Side chains at the interface of a minibinder and ATP synthase subunit delta

The surface this binder covers is formed by a helix of the target, the strands beside it and nearby loops, and it mixes hydrophobic side chains with polar and charged ones. The target is ATP synthase subunit delta from Hyphomicrobiales, and the binder is a 63-residue minibinder that meets it with two helices.

Target sequence: MTAGVERDLLGFEALLKESADLNRLVKSPVFSAEEQLNAISALLDKAGISGLAANFMKLAARNRRLFVLPSMIASFRAQVAERRGEQTAEVISASPLSDDHVAALKEALSASTGKTVTVAAHVDPKLLGGLVVKVGSRMIDASLRTKLNSLKFAMKEVG

Starting binder sequence: SREAEKRAYQQRYLALLQRRADLYRELAASSSRRESAEIREAITYTTIKMIGVLISYEKRFKQ

This is the structural model for those sequences.
């Protein structure tokens, strides 16, 4: 997957957000496939979008599938983010984390996940101590409140 | 081997867990504000390393 294709698809998505007329063209059943193809071709030319991305959008128009482009671009963006290894981690601590703590946590999470991680830190005094990290759909609890999970990991013998 | 790799993660986690427990005991015995602050720093960094081990283990050995 190339950055050029990603840039073109996200650029088109940005145009969808800016233009009610483009949204109507893409989603409304009142336009024929020919009308959609002609309109999208003109738009792509004006936007300077060519190559694989342009061919894909034109093919979608020819097959009366232009209306699915917004959801397809969203799925593509999710796939690219996954492959690029970009992720946000929400971190909950009992007391404020210093900038050095945040930097160390970002490094540890990036090294462990293999992804570029952005840290969003929050304070919850009810935590008593330690840290809870939510990354993707996973929650990693290294707080004092939830020692049982730490014990289960440490006591699991495999092999 | 896969077994040896899993054991290495678990041994590292247990070592970090023991270190954090030792640091909490040192904190409880500390009467110096400066020393207590340094011990709290070490506890936080140790906890961060523990999170790293847990996530790496899950990624390597998802069930």
């Amino acid at each position: 997957m190339t950055a050029g294709v990603e840039r073109d698809l996200l650029g088109f998505e940005a145009l969808l957000k800016e233009s009610a007329d483009l949204n109507r063209l893409v989603k409304s059943p009142v336009f024929s496939a020919e009308e959609q193809l002609n309109a999208i071709s003109a738009l792509l030319d004006k936007a300077g979008i060519s190559g694989l991305a342009a061919n894909f959008m034109k093919l979608a128009a020819r097959n009366r599938r232009l209306f699915v482009l917004p959801s397809m671009i969203a799925s593509f963006r999710a796939q690219v983010a996954e492959r690029r290894g970009e992720q946000t981690a929400e971190v909950i601590s009992a007391s404020p984390l210093s900038d050095d703590h945040v930097a160390a946590l970002k490094e540890a999470l990036s090294a462990s996940t293999g992804k570029t991680v952005t840290v969003a830190a929050h304070v919850d005094p009810k935590l008593l101590g330690g840290l809870v990290v939510k990354v993707g759909s996973r929650m990693i609890d290294a707080s004092l409140r939830t020692k049982l999970n730490s014990l289960k990991f440490a006591m699991k013998e495999v092999g | 081997s896969r077994e040896a790799e899993k054991r290495a993660y678990q041994q590292r986690y247990l070592a970090l867990l023991q270190r954090r427990a030792d640091l909490y005991r040192e904190l409880a015995a500390s009467s110096s504000r400066r020393e207590s602050a340094e011990i709290r720093e070490a506890i936080t960094y140790t906890t961060i390393k523990m999170i790293g081990v847990l996530i790496s283990y899950e990624k390597r050995f998802k069930q």

All structures and effects on binding described here are computed predictions, not laboratory measurements. Each candidate makes one substitution in the parent sequence, meaning the best design so far.

We begin with Lys6Leu, in binder helix 1, where the lysine has no lasting contact with the target. Predicted affinity is about the same, and the lysine stays. The leucine reaches target Val158, as does binder Glu3, while binder Gln10 gains contacts with target Ala154 and the backbone of Phe153. Extra contact near the target's C terminus appears to be worth little.

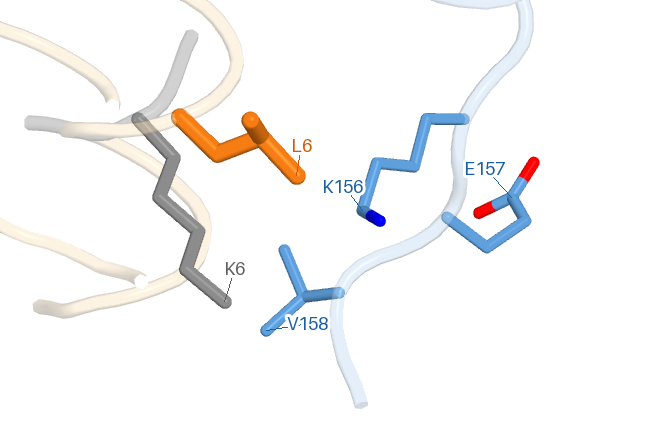
Lys6Leu near target Lys156, Glu157 and Val158, with the old side chain in gray, the new one in orange and target residues in blue. The close-ups each come from a single predicted structure, whose polar contacts are dashed; the text goes by what most predictions agree on, which may be fewer bonds.

Leu54Ile changes a helix 2 residue that rests against target Ile140 and Phe153. The candidate ranks level with the parent sequence and is set aside. Isoleucine, which branches closer to the backbone, keeps Ile140 but loses Phe153, suggesting that the latter contact is dispensable.

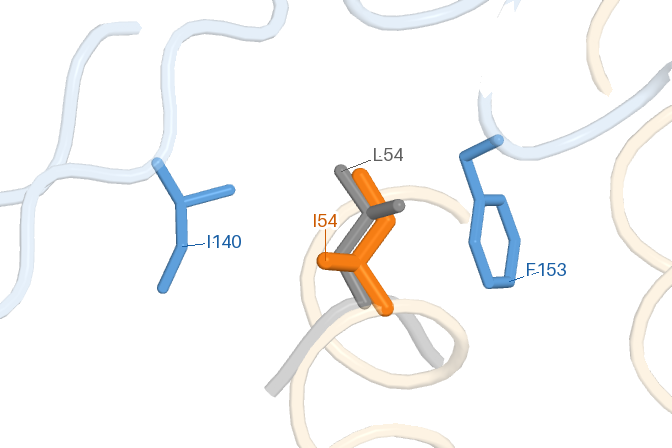
Leu54Ile with target Ile140 and Phe153.

Glu41Asp shortens an acidic side chain in helix 2 that forms a hydrogen bond with target His101. This candidate scores above the parent sequence and takes its place. Aspartate bonds to the same histidine, so the contacts alone do not explain the gain. One possibility is that the shorter side chain gives up less freedom of motion in making the bond.

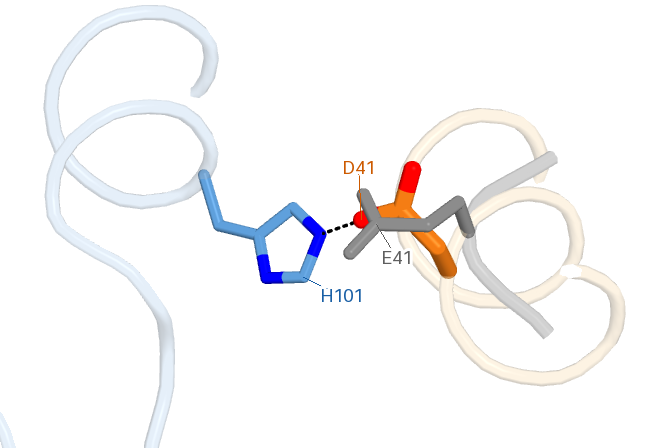
Glu41Asp beside target His101.

Ile48Tyr puts an aromatic ring in the middle of helix 2, where isoleucine lies against His101, Ala104 and Leu105 of the target helix. The candidate is predicted to bind far more weakly, and isoleucine is retained. The binder can no longer be placed reliably on the target, so there are no new contacts to interpret. The likely cause is that a space suited to a compact hydrophobic group cannot hold a long, rigid ring with a polar tip.

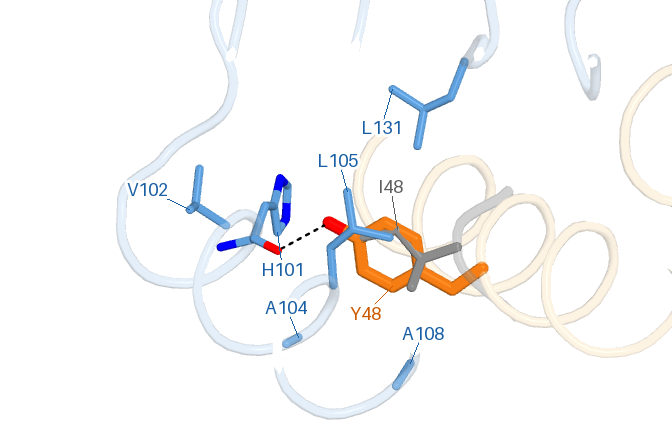
Ile48Tyr among target His101, Ala104, Leu105, Ala108 and Leu131.

Val53Ile enlarges a helix 2 residue that makes no consistent contact with the target. The ranking is essentially unchanged, and valine remains. Isoleucine does not engage the target either, so its additional carbon presumably buries nothing at the interface.

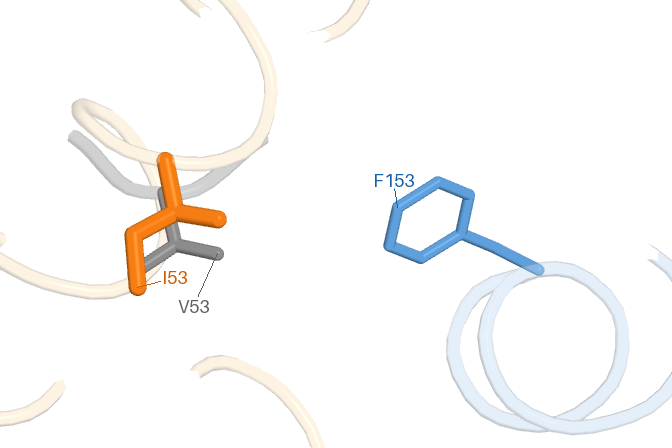
Val53Ile, shown with target Phe153.

In helix 1, Gln10Glu turns an amide that leans on target Phe153 into an acid of similar shape. Predicted affinity holds steady, and the substitution is not adopted. Glutamate has no persistent target contact, and binder Tyr13 and Leu14 lose their packing against target Phe153 and Ala154, respectively. That these losses go unpenalized suggests that this patch contributes little.

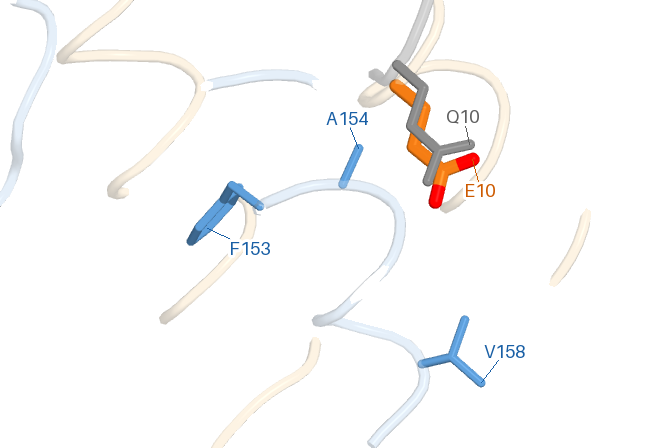
Gln10Glu with target Phe153, Ala154 and Val158.

Ser56Tyr replaces a small helix 2 residue that is hydrogen bonded to target Ser112. The candidate scores about even with the parent sequence, which keeps its serine. Tyrosine only grazes Ser112, and the bond is gone. Such a bond may be worth little when water can satisfy the same groups.

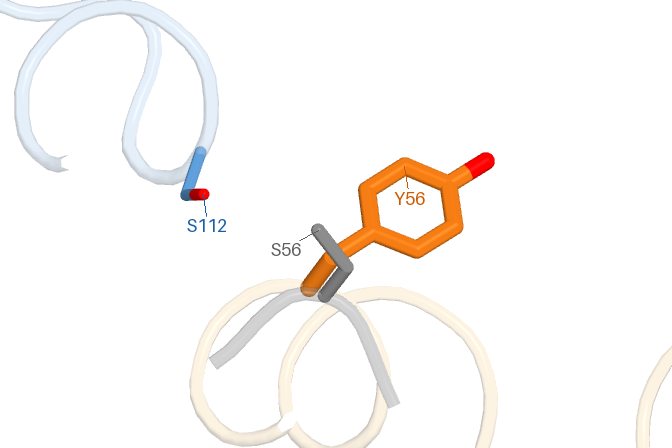
Ser56Tyr next to target Ser112.

Gln10Asp returns to the helix 1 glutamine that lies against target Phe153. It ranks neither higher nor lower, so glutamine stays. The short aspartate leaves Phe153 and makes only a glancing contact with target Leu151. Both acids thus give up the original contact at no evident cost, which points to a permissive position.

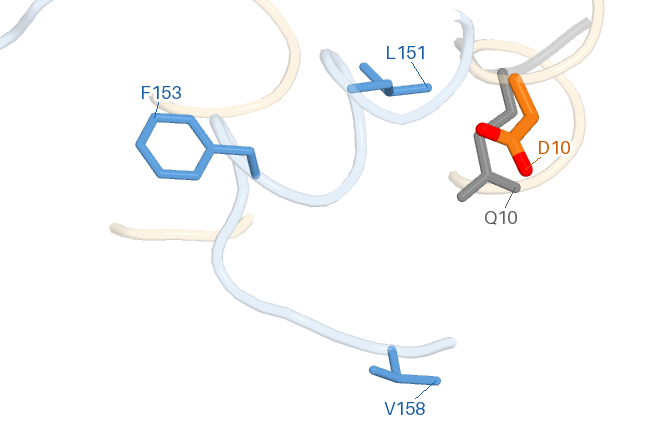
Gln10Asp with target Leu151, Phe153 and Val158.

Glu58Asp shortens the helix 2 residue that forms a salt bridge with target Arg138. The predicted stability of the complex is much the same, and glutamate is kept. Aspartate preserves the bridge, while binder Lys62 comes near target Lys156, another positive charge. The shortening that helps at position 41 brings no net benefit here, so a substitution has to be judged in its surroundings.

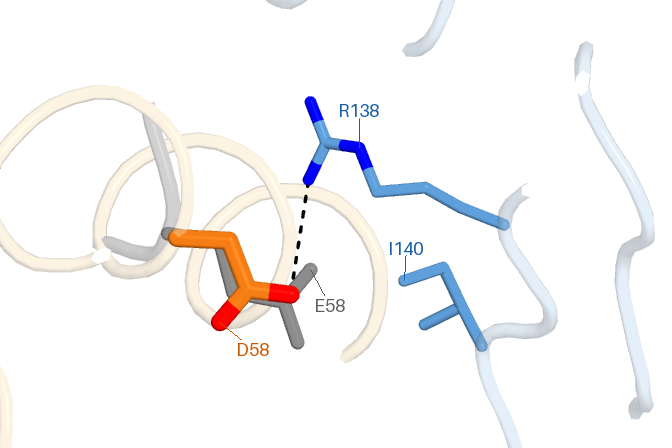
Glu58Asp beside target Arg138 and Ile140.

Tyr13Leu removes a helix 1 ring that sits against target Ser150 and Phe153. The candidate is predicted to bind about as tightly as the parent sequence and is not carried forward. Leucine touches target Leu151 instead. Binder Leu14 trades target Ala154 for Leu148, which binder Leu17 also reaches, and binder Arg20 gains a hydrogen bond to the backbone of target Ser143. Helix 1 seems able to meet this region in different ways of similar value.

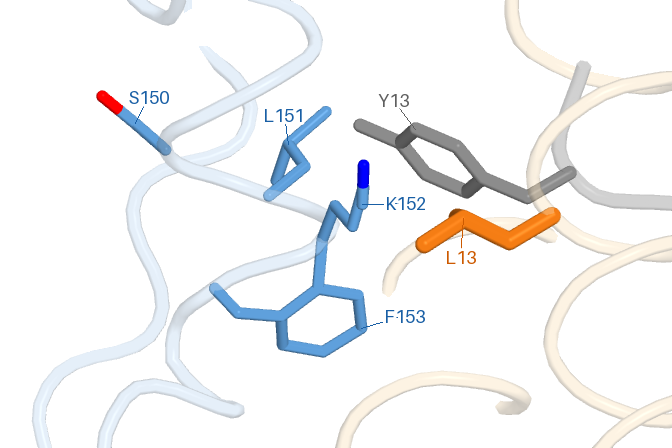
Tyr13Leu with target Ser150, Leu151, Lys152 and Phe153.

Ile55Tyr alters a helix 2 residue in contact with target Ser112 and Ile140. Predicted affinity is far higher, and this candidate becomes the parent sequence. Tyrosine keeps both partners and extends to Leu109 and Thr113 on the target helix and Val135 and Arg138 on the strands. Nearby, binder Glu58 settles against target Ile140, and binder Lys59 against the like-charged target Arg138. The ring probably fills room between helix and strands that isoleucine leaves empty. Compare position 48, where the identical exchange has the opposite result, apparently for lack of such room.

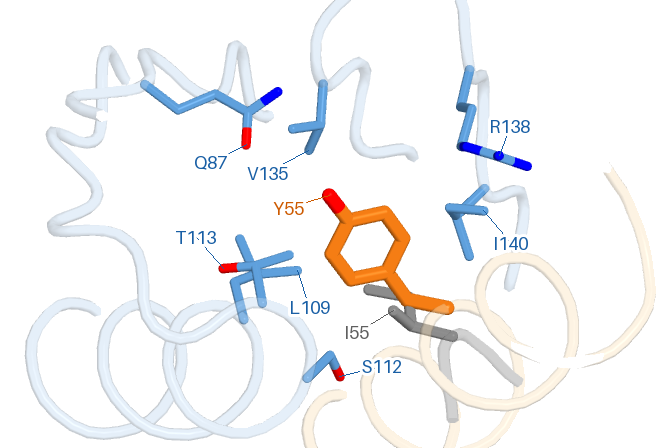
Ile55Tyr among target Gln87, Leu109, Ser112, Thr113, Val135, Arg138 and Ile140.

Thr44Asp introduces a charge in helix 2 where threonine rests on target His101. It is predicted to destabilize the complex and is dropped. Aspartate still touches the histidine, while the distant binder Gln10 loses a hydrogen bond to the backbone of target Phe153. Given the tolerance of position 10, a local cause seems likelier, such as the loss of threonine's methyl group or the cost of partly burying a charge.

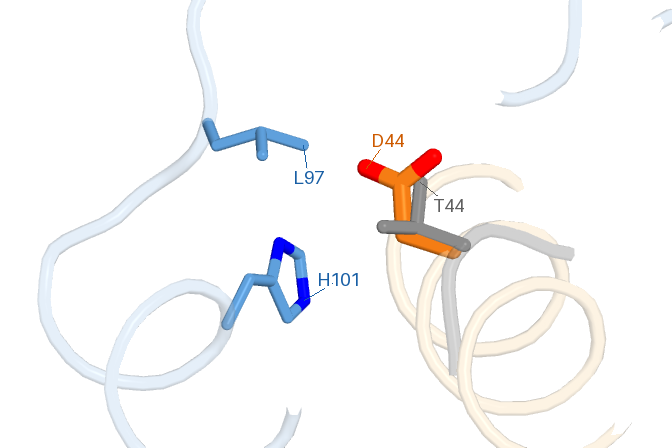
Thr44Asp with target Leu97 and His101.

Thr44Asn replaces the same threonine, against target His101, with a neutral amide. This candidate also scores below the parent sequence, so threonine stays. Asparagine maintains the histidine contact, and binder Gln10 loses touch with target Ala154. Charge cannot account for both results at position 44. Both replacements exchange a beta-branched, partly nonpolar side chain for a more polar one, which may fit less well against the histidine ring.

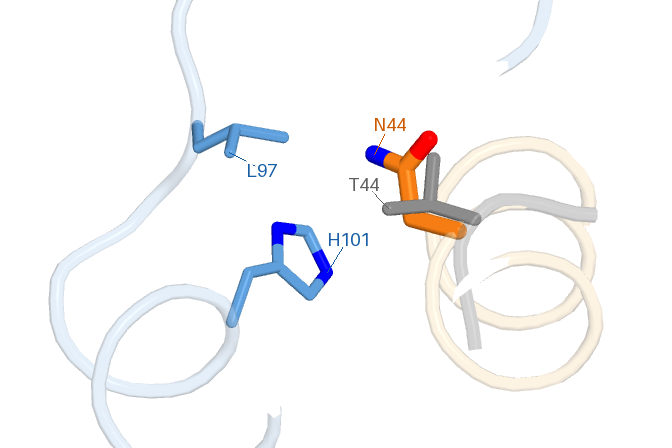
Thr44Asn with target Leu97 and His101.

Lys59Leu changes the helix 2 lysine that now lies against target Arg138, with their positive charges close together. The candidate is predicted to bind more tightly and becomes the new parent sequence. Leucine contacts target Ser112 as well as Arg138, and binder Tyr55 gains a hydrogen bond to target Gln87. Relief of repulsion is a plausible reason, although the added packing and the new bond arrive with it and may share the credit.

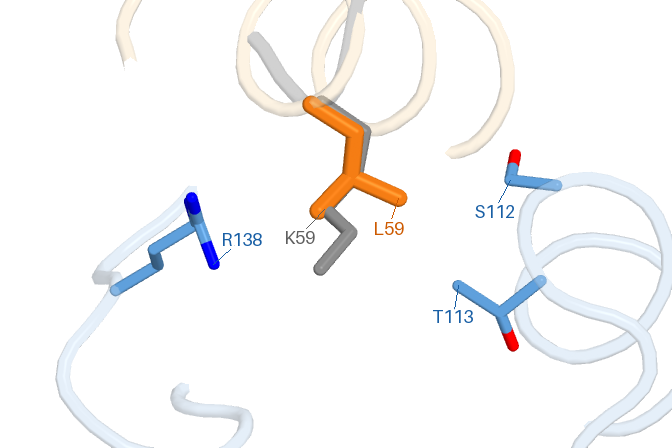
Lys59Leu beside target Ser112, Thr113 and Arg138.

Lys62Met falls in the loop at the binder's C terminus, where lysine only brushes target Arg138. Predicted affinity is about unchanged, and lysine is retained. Methionine is just as marginal a neighbor of the arginine. Removing a positive charge probably matters less here than at position 59 because the side chains hardly meet.

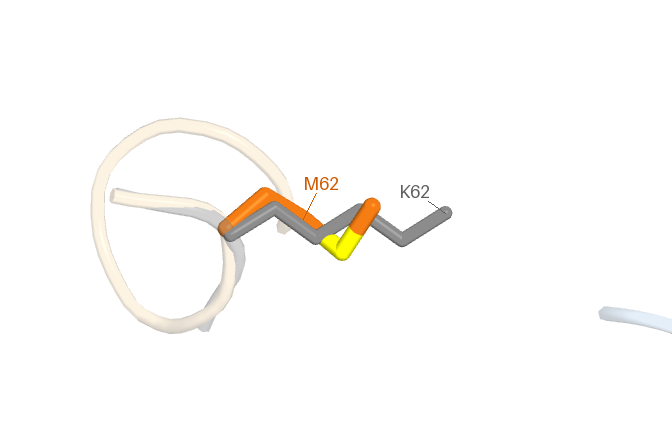
Lys62Met, with the old binder laid onto the new pose and no target residue near enough to be drawn.

Glu58Gln neutralizes the helix 2 glutamate, which in this parent sequence rests on target Ile140. The two sequences rank about equally, and glutamate stays. The glutamine residue forms a backbone hydrogen bond with target Arg138 and also bonds to the backbone of target Met139. These polar contacts may simply offset the packing that is lost.

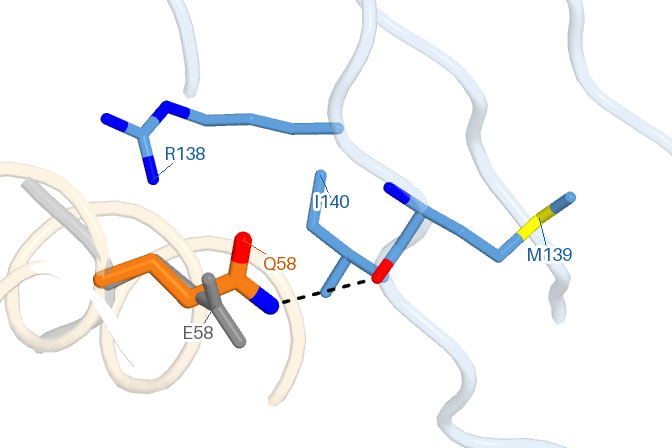
Glu58Gln near target Arg138, Met139 and Ile140, with the old binder laid onto the new pose.

The best design of the series carries Glu41Asp, Ile55Tyr and Lys59Leu. It ranks far higher than the starting sequence, and its interface is predicted with confidence.

Final binder sequence: SREAEKRAYQQRYLALLQRRADLYRELAASSSRRESAEIRDAITYTTIKMIGVLYSYELRFKQ

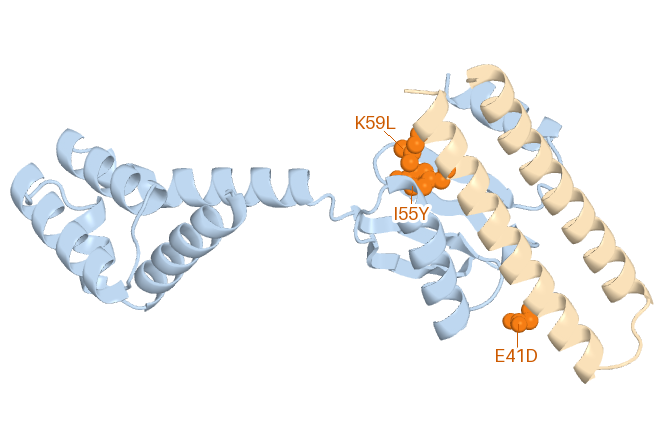
The whole final complex, with the target in pale blue, the binder in pale orange and the side chains that differ from the start as orange spheres.

Against this target, the predictions favor an interface carried mainly by binder helix 2. Position 55 benefits most, from a tyrosine that spans the target's helix and strands and bonds to target Gln87. Position 48 favors a compact hydrophobic isoleucine. Around target His101, the preferred binder residues are a short acid at 41 and threonine at 44, and beside target Arg138, an uncharged leucine at 59. Binder Thr47, Met50, Ile51 and Leu54 cover the target's strands, with Arg20 and Tyr24 adding contacts from helix 1, though of these only position 54 is tested.

The predictions argue against tyrosine at binder position 48, aspartate or asparagine at 44, and a positive charge pressed against target Arg138. They are largely indifferent to the substitutions tried at 6, 10, 13, 53, 54, 56, 58 and 62. What they appear to reward most is a side chain sized to the space available between the target's helix and strands.